Researcher: The target is a protein-tyrosine-phosphatase from Oceanospirillales: MKLLFLCTHNACRSILAESLARQIGAGLWSVASAGSSPAGRIHPDTLAALTERGLPTEGLHSKSWNEVKDFHPDVVITVCDQAAGESCPVWFGQAAKLHWGLPDPSKQTDPQSKRHQFEQVINMLETKLLLLVKVSRQQPSTPKAQWQAELERLEEEE

The starting design is a 91-residue minibinder: QAEASAILVEFSLAPPGEKERILRRLAADRRIRALFADPAYARELRRFFFKAYLHFEKEDFTQLVRYLGREFGGRAPRPEEIEALRRALRR

Folding the sequences together gives this model.
Amino acid sequence: MKLLFLCTHNACRSILAESLARQIGAGLWSVASAGSSPAGRIHPDTLAALTERGLPTEGLHSKSWNEVKDFHPDVVITVCDQAAGESCPVWFGQAAKLHWGLPDPSKQTDPQSKRHQFEQVINMLETKLLLLVKVSRQQPSTPKAQWQAELERLEEEE
Amino acid sequence: QAEASAILVEFSLAPPGEKERILRRLAADRRIRALFADPAYARELRRFFFKAYLHFEKEDFTQLVRYLGREFGGRAPRPEEIEALRRALRR
Repeated sequence: MKLLFLCTHNACRSILAESLARQIGAGLWSVASAGSSPAGRIHPDTLAALTERGLPTEGLHSKSWNEVKDFHPDVVITVCDQAAGESCPVWFGQAAKLHWGLPDPSKQTDPQSKRHQFEQVINMLETKLLLLVKVSRQQPSTPKAQWQAELERLEEEE
Repeated sequence: QAEASAILVEFSLAPPGEKERILRRLAADRRIRALFADPAYARELRRFFFKAYLHFEKEDFTQLVRYLGREFGGRAPRPEEIEALRRALRR
């Protein structure tokens, strides 16, 4: 299954999501991330958070969604509210759309609050990714059109 | 922690004949062993079981908990102890 994570700048949350999804979904998923207005650089704190946790960083970079038009995602996942409101390129085709609204840890200026929010966002993503494996692999009767509601239902059971 | 989550995913998708080998690899993981050895990691240990609870069907969760109970607790927990753990993890 091919997953595309979107955030407007492709510098923090969508980069975290791509790295986590590559680790958790190894052998299951092909993963990419992109943005409509890419920063052109991964936020240094994002790279530090990934490296500290031993998560993969190879091949990650901030890029336009025009650079991934040949990826042909099965699922597109917006990880910030701004990206959820943006018009998608036509080559996303019939990809299923999910929205995982996450706080932006790079907006924190206090170092301790920033570390806490990176941990929080990474834990949220990990939970969502584990549930996505469950729904997509272990609940074959649940169509992709129902995945957003089913994932929200399962997350509420925690 | 993401590496442990990847092993949990591998376990859930494995054929029944391969599941115990994957549990042996999980139990041998240095980070997992540390969670059981030091009471200071009780919160992290609860988070590990919470991830398994979220991801697994009841049968897989039971198999994990029984294996780790034998490995780290000296015995497999009883069915009522496993169910009590599941209820505690919902909170």

Where do they meet?

Modeller: All structures and outcomes here are computed, not measured. The site is mostly helical, with the target's hydrophobic Ile24, Leu28, Leu130 and Val133 among its polar Gln23, Asn123, Glu126, Lys134, Arg137 and C-terminal Glu158. The binder faces it with helix 1, carrying Ser5, Ala6, Val9 and Leu13, and helix 4, carrying Arg47, Phe50, Lys51, Leu54 and His55.

Researcher: What happens with S5D and F50H together?

Modeller: That variant ranks far worse than the start. The binder's Ser5 originally rests against target Ile24 and Leu130, and its Phe50 against target Glu158, but the variant has no reliable pose. A carboxylate beside hydrophobic side chains may be costly, though either change could be responsible.

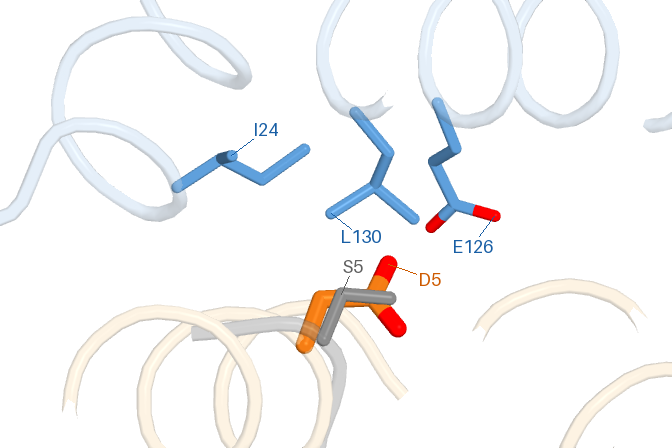
S5D is shown with target Ile24, Glu126 and Leu130, with the old side chain gray, the new one orange and target residues blue. Each close-up shows one of several predicted models, with close polar atoms joined by dashes; only those that persist from model to model count as bonds in the text.

Researcher: And S5E with D29S?

Modeller: Predicted affinity decreases sharply, and again the binder cannot be placed with confidence. Its Asp29 lies in a loop without lasting target contact, so suspicion falls on the acid at position 5, although the pair does not isolate it.

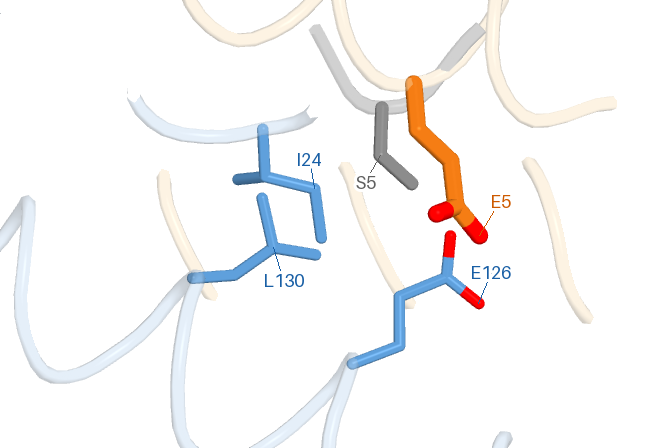
S5E is shown with target Ile24, Glu126 and Leu130, with the variant overlaid on the earlier pose.

Researcher: How about L8A with F50R?

Modeller: It underperforms the start badly in silico, with no dependable pose. Binder Leu8 makes no regular contact with the target, but shortening it might loosen the binder's own fold. That cannot be separated from replacing the phenylalanine beside target Glu158.

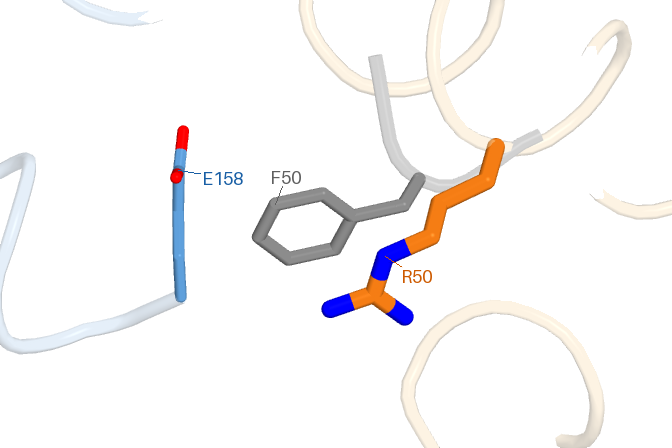
F50R is shown with target Glu158.

Researcher: What does L13E do alone?

Modeller: It is expected to be a much weaker binder. Leu13 on helix 1 lies against target Leu28 and Arg137, and with glutamate no convincing complex forms. An acid could in principle pair with the arginine, but a charge near the target's leucine may cost more than it returns.

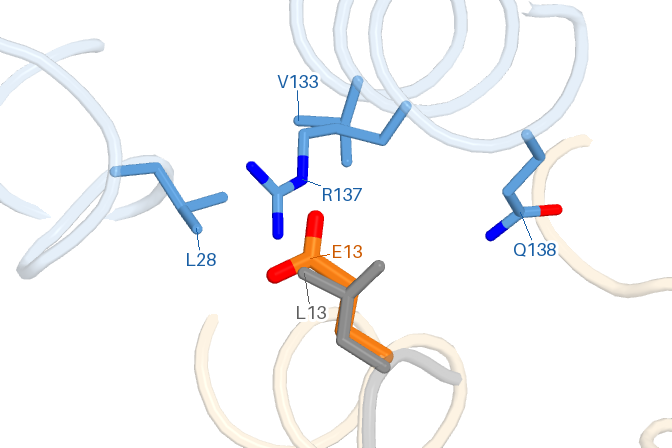
L13E is overlaid on the earlier pose, with target Leu28, Val133, Arg137 and Gln138.

Researcher: And S5Y?

Modeller: This ranks far below the start. Serine's contacts with target Ile24 and Leu130 give way to an uncertain pose. Tyrosine is uncharged, so the likelier difficulty is a ring too bulky for the space.

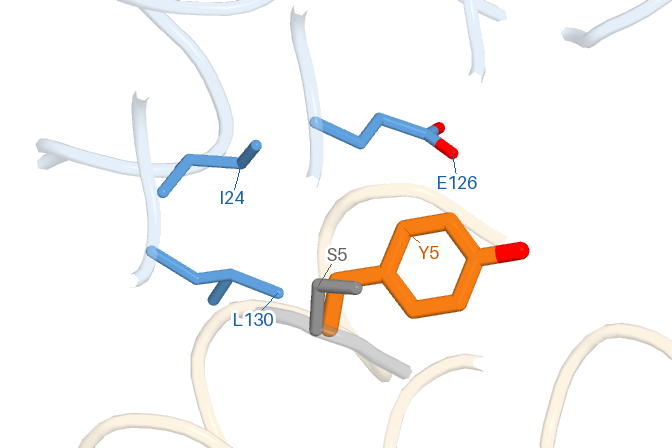
S5Y is shown with target Ile24, Glu126 and Leu130.

Researcher: What about A6N with R47Q?

Modeller: There is a large decrease in predicted affinity. The binder's Ala6 sits against target Gln23, and its Arg47 against target Asn123. Both new amides could form hydrogen bonds, but without a trustworthy pose the contacts cannot explain the loss.

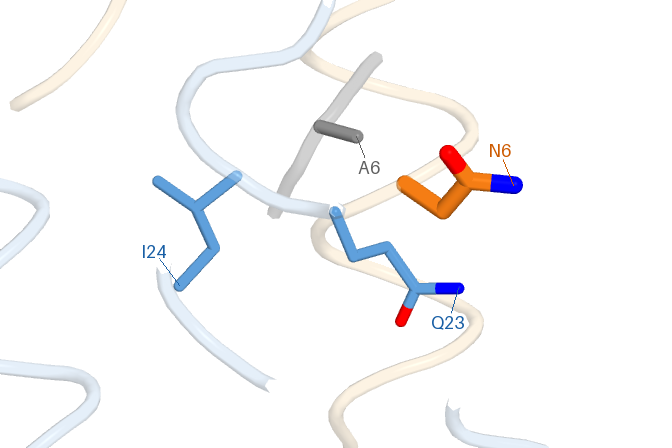
A6N is shown with target Gln23 and Ile24.

Researcher: How does S5I fare?

Modeller: It ranks about level with the start, which remains the current lead. Isoleucine meets target Ile24 and Leu130 just as serine does, and binder Lys51 gains a hydrogen bond to target Asn123. An aliphatic side chain appears to be tolerated here, though this one brings no clear benefit.

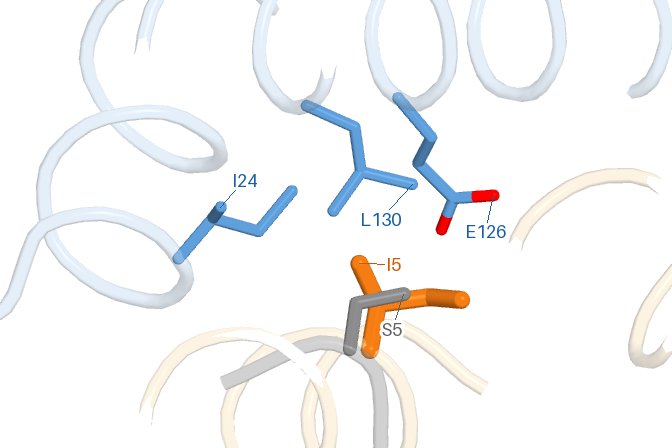
S5I is shown with target Ile24, Glu126 and Leu130.

Researcher: What comes of A6R with F50K?

Modeller: The pair outperforms the start in silico and becomes the current lead. Binder Arg6 keeps alanine's contact with target Gln23 and also reaches Ile24. Binder Lys50 lies against target Glu158 as phenylalanine does, now with a complementary charge. Elsewhere, the binder's Glu3 gains a hydrogen bond to Gln23 and its Leu54 a contact with Glu158. Longer reach and charge matching may both help, but neither change can be credited alone.

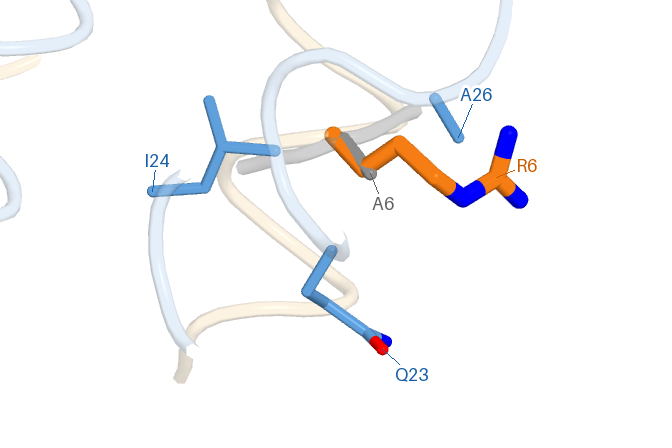
A6R is shown with target Gln23, Ile24 and Ala26.

Researcher: On that background, what does R90L do?

Modeller: Predicted affinity falls steeply. Arg90, on binder helix 6, only grazes target Glu157 and Glu158, yet leucine leaves the pose unresolved. Such light contact hardly explains the loss, but attraction to the target's acidic tail could matter even without close packing.

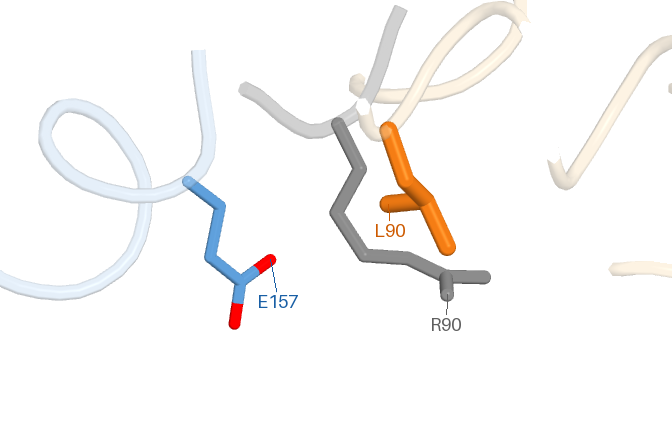
R90L is shown with target Glu157.

Researcher: And S5L?

Modeller: It ranks far better and is carried forward in the current lead. Binder Leu5 keeps serine's contacts with target Ile24 and Leu130 and adds Glu126. This comes despite losing the hydrogen bond from binder Ala2's backbone to Glu126, and binder Leu54's contact with target Glu158. Leucine probably fills the hydrophobic patch more completely. Since isoleucine makes little difference, albeit on the starting background, shape seems to count as well as hydrophobicity.

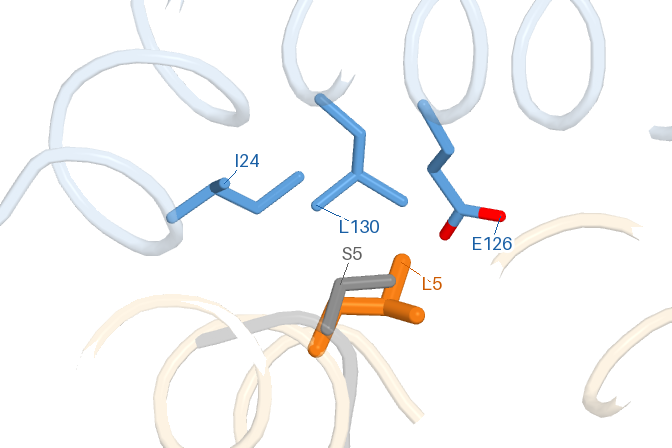
S5L is shown with target Ile24, Glu126 and Leu130.

Researcher: What about V9L with R47H?

Modeller: This variant is expected to bind much more weakly than the current lead. Binder Val9 contacts target Val133, while Leu9 also reaches Ile24 and Leu130. Position 47 only brushes target Asn123 with either side chain. Binder His55 gains contact with target Lys134, but the binder's Arg6 loses target Gln23 and its Ser12 loses a hydrogen bond to target Gln138. The larger leucine may crowd the patch and shift helix 1.

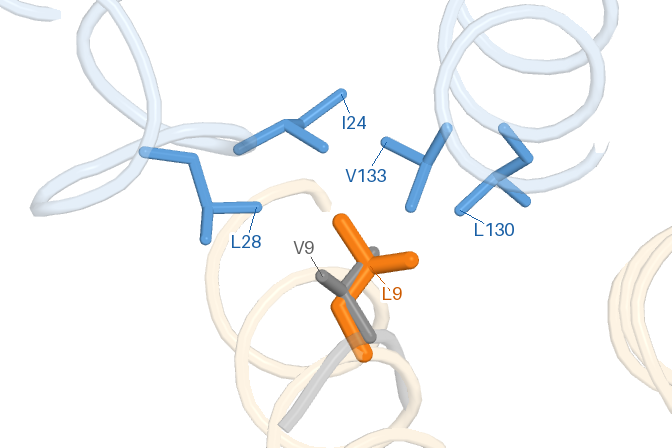
V9L is shown with target Ile24, Leu28, Leu130 and Val133.

Researcher: And R47H by itself?

Modeller: It ranks worse, though less severely than the pair. Contact with target Asn123 is marginal before and after, so it offers no explanation; losing arginine's positive charge is one possibility. The comparison suggests that V9L adds a penalty of its own.

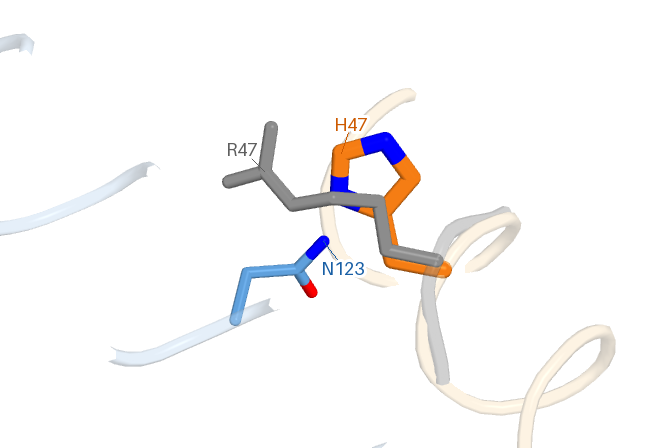
R47H is shown with target Asn123.

Researcher: How do Q1M and K50R do together?

Modeller: Predicted affinity increases, and both changes join the current lead. Binder Lys50 by now scarcely reaches target Glu158, whereas Arg50 lies against it and forms a salt bridge. At the binder's N-terminus, Met1 lightly touches target Glu126, where glutamine has no stable contact. Binder Ser12 also trades its hydrogen bond to target Gln138 for one from its backbone to target Arg137. The salt bridge is a plausible cause but is not isolated, and arginine here does not rescue the earlier variant containing L8A.

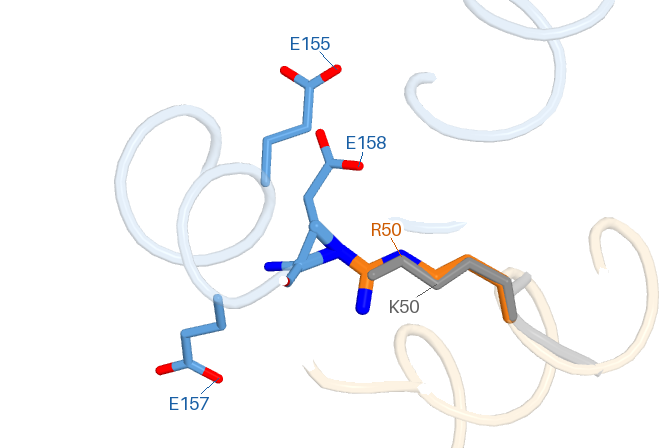
K50R is shown with target Glu155, Glu157 and Glu158.

Researcher: What happens with V9A and S12D?

Modeller: They underperform the current lead by a wide margin in silico. Binder Ala9 loses valine's packing against target Val133 and only skims Ile24 and Leu130. Binder Asp12 keeps the backbone hydrogen bond to target Arg137 and adds a salt bridge. Target Lys134 switches partners, leaving the backbone of binder Leu54 for the binder's His55 and Glu57. The new polar contacts may not repay the lost hydrophobic packing, although the aspartate could itself be harmful.

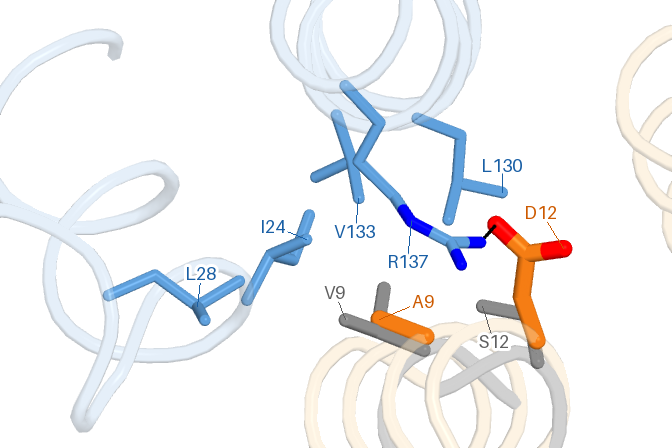
V9A and S12D are shown with target Ile24, Leu28, Leu130, Val133 and Arg137.

Researcher: And S12A with L13F?

Modeller: That is expected to be a weaker binder. Binder Ala12 loses the backbone hydrogen bond to target Arg137 and is left just brushing Gln138. Binder Phe13 keeps leucine's contact with Arg137 but leaves target Leu28 for Val133 and Gln138. The ring may displace this part of helix 1, though losing serine could matter too.

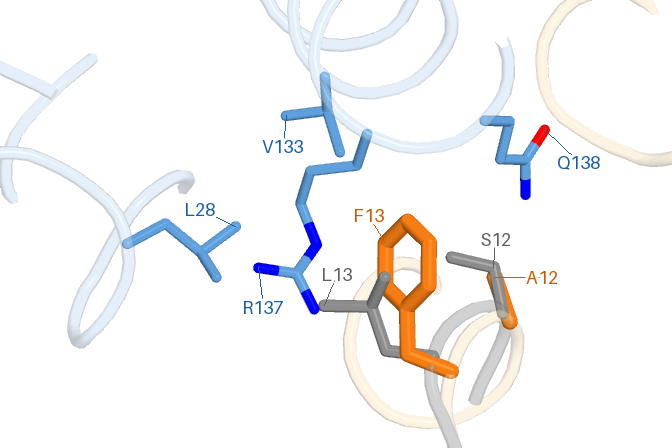
L13F and S12A are shown with target Leu28, Val133, Arg137 and Gln138.

Researcher: What does L5E do?

Modeller: Predicted affinity decreases greatly. Leucine's packing against target Ile24, Glu126 and Leu130 is replaced by no credible pose. This time the acid at position 5 is the only change, supporting the idea that it is poorly suited to two hydrophobic neighbours and another carboxylate.

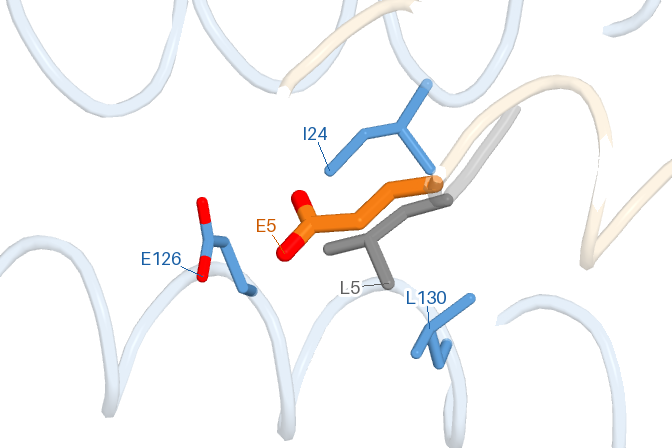
L5E is overlaid on the earlier pose, with target Ile24, Glu126 and Leu130.

Researcher: How about E3Q with E57R?

Modeller: The ranking is essentially unchanged, so neither is kept. Binder Glu3's hydrogen bond to target Gln23 becomes a glancing contact, and loop position 57 goes from grazing target Lys134 to grazing Gln138. The backbone bond from binder Ser12 moves from target Arg137 to Gln138, which binder Leu13 now also contacts. These polar interactions seem exchangeable, unless the two changes offset each other.

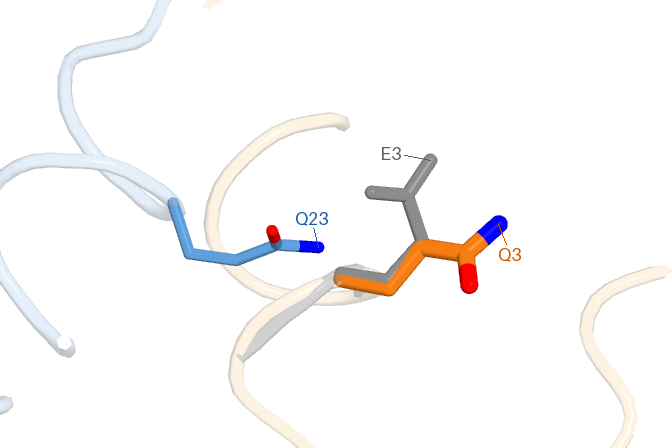
E3Q is shown with target Gln23.

Researcher: And L13A?

Modeller: It outperforms the current lead in silico and replaces it. Alanine gives up leucine's packing against target Leu28 and hardly touches Arg137. However, that arginine now hydrogen-bonds to the backbone of binder Val9, and to the side chain of binder Ser12 in place of its backbone. A small neutral residue may let Arg137 settle against helix 1, which would also fit the poorer rankings of variants with glutamate or phenylalanine here.

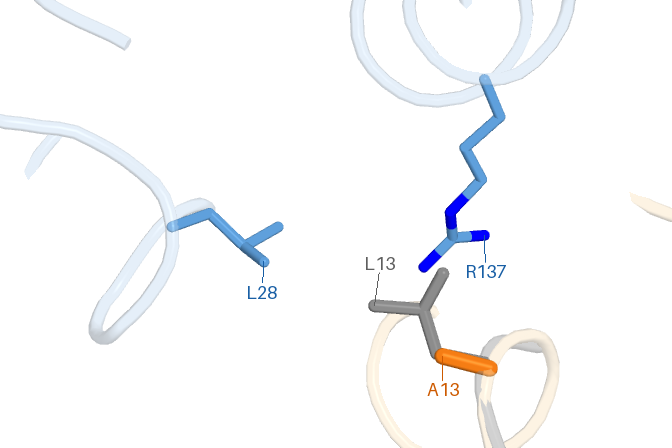
L13A is shown with target Leu28 and Arg137.

Researcher: Which design ranks best overall?

Modeller: The one carrying Q1M, S5L, A6R, L13A and F50R, which ranks far better than the start and has a confidently predicted interface: MAEALRILVEFSAAPPGEKERILRRLAADRRIRALFADPAYARELRRFFRKAYLHFEKEDFTQLVRYLGREFGGRAPRPEEIEALRRALRR

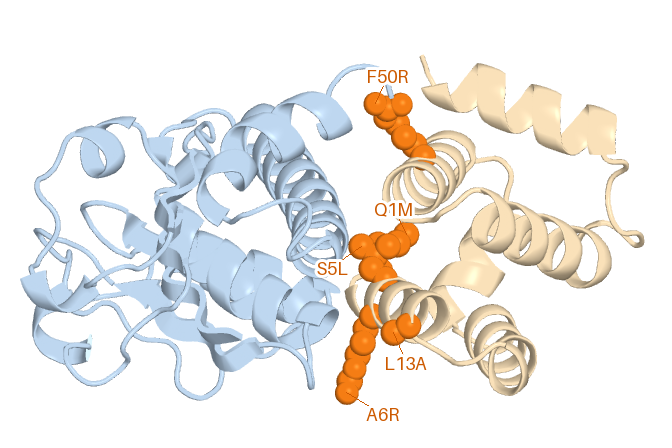
The final complex is shown with the target pale blue, the binder pale orange and side chains that differ from the start as orange spheres.

Researcher: So what does this target want from a binder?

Modeller: The predictions favor closely fitted aliphatic side chains on helix 1, facing target Ile24, Leu130 and Val133. Leucine at binder position 5 has the clearest support, and valine looks the best size at 9, though its replacements come only in pairs of changes. Near target Arg137, they favor alanine at binder position 13, with Ser12 available for hydrogen bonding. Binder Arg6, against target Gln23 and Ile24, is favored as part of a pair.

Around that patch, they favor positive charge, with binder Arg50 and Arg90 near target Glu158, and arginine over histidine at 47. The modelled interface also uses the salt bridge from binder Lys51 to target Glu126, and hydrogen bonds from binder Leu54 to target Lys134 and binder His55 to target Leu130, though no variant tests those positions.

The predictions argue against an acid or tyrosine at binder position 5, glutamate at 13 and leucine at 90, and more tentatively against resizing Val9, trimming Leu8 or placing a bulky ring at 13.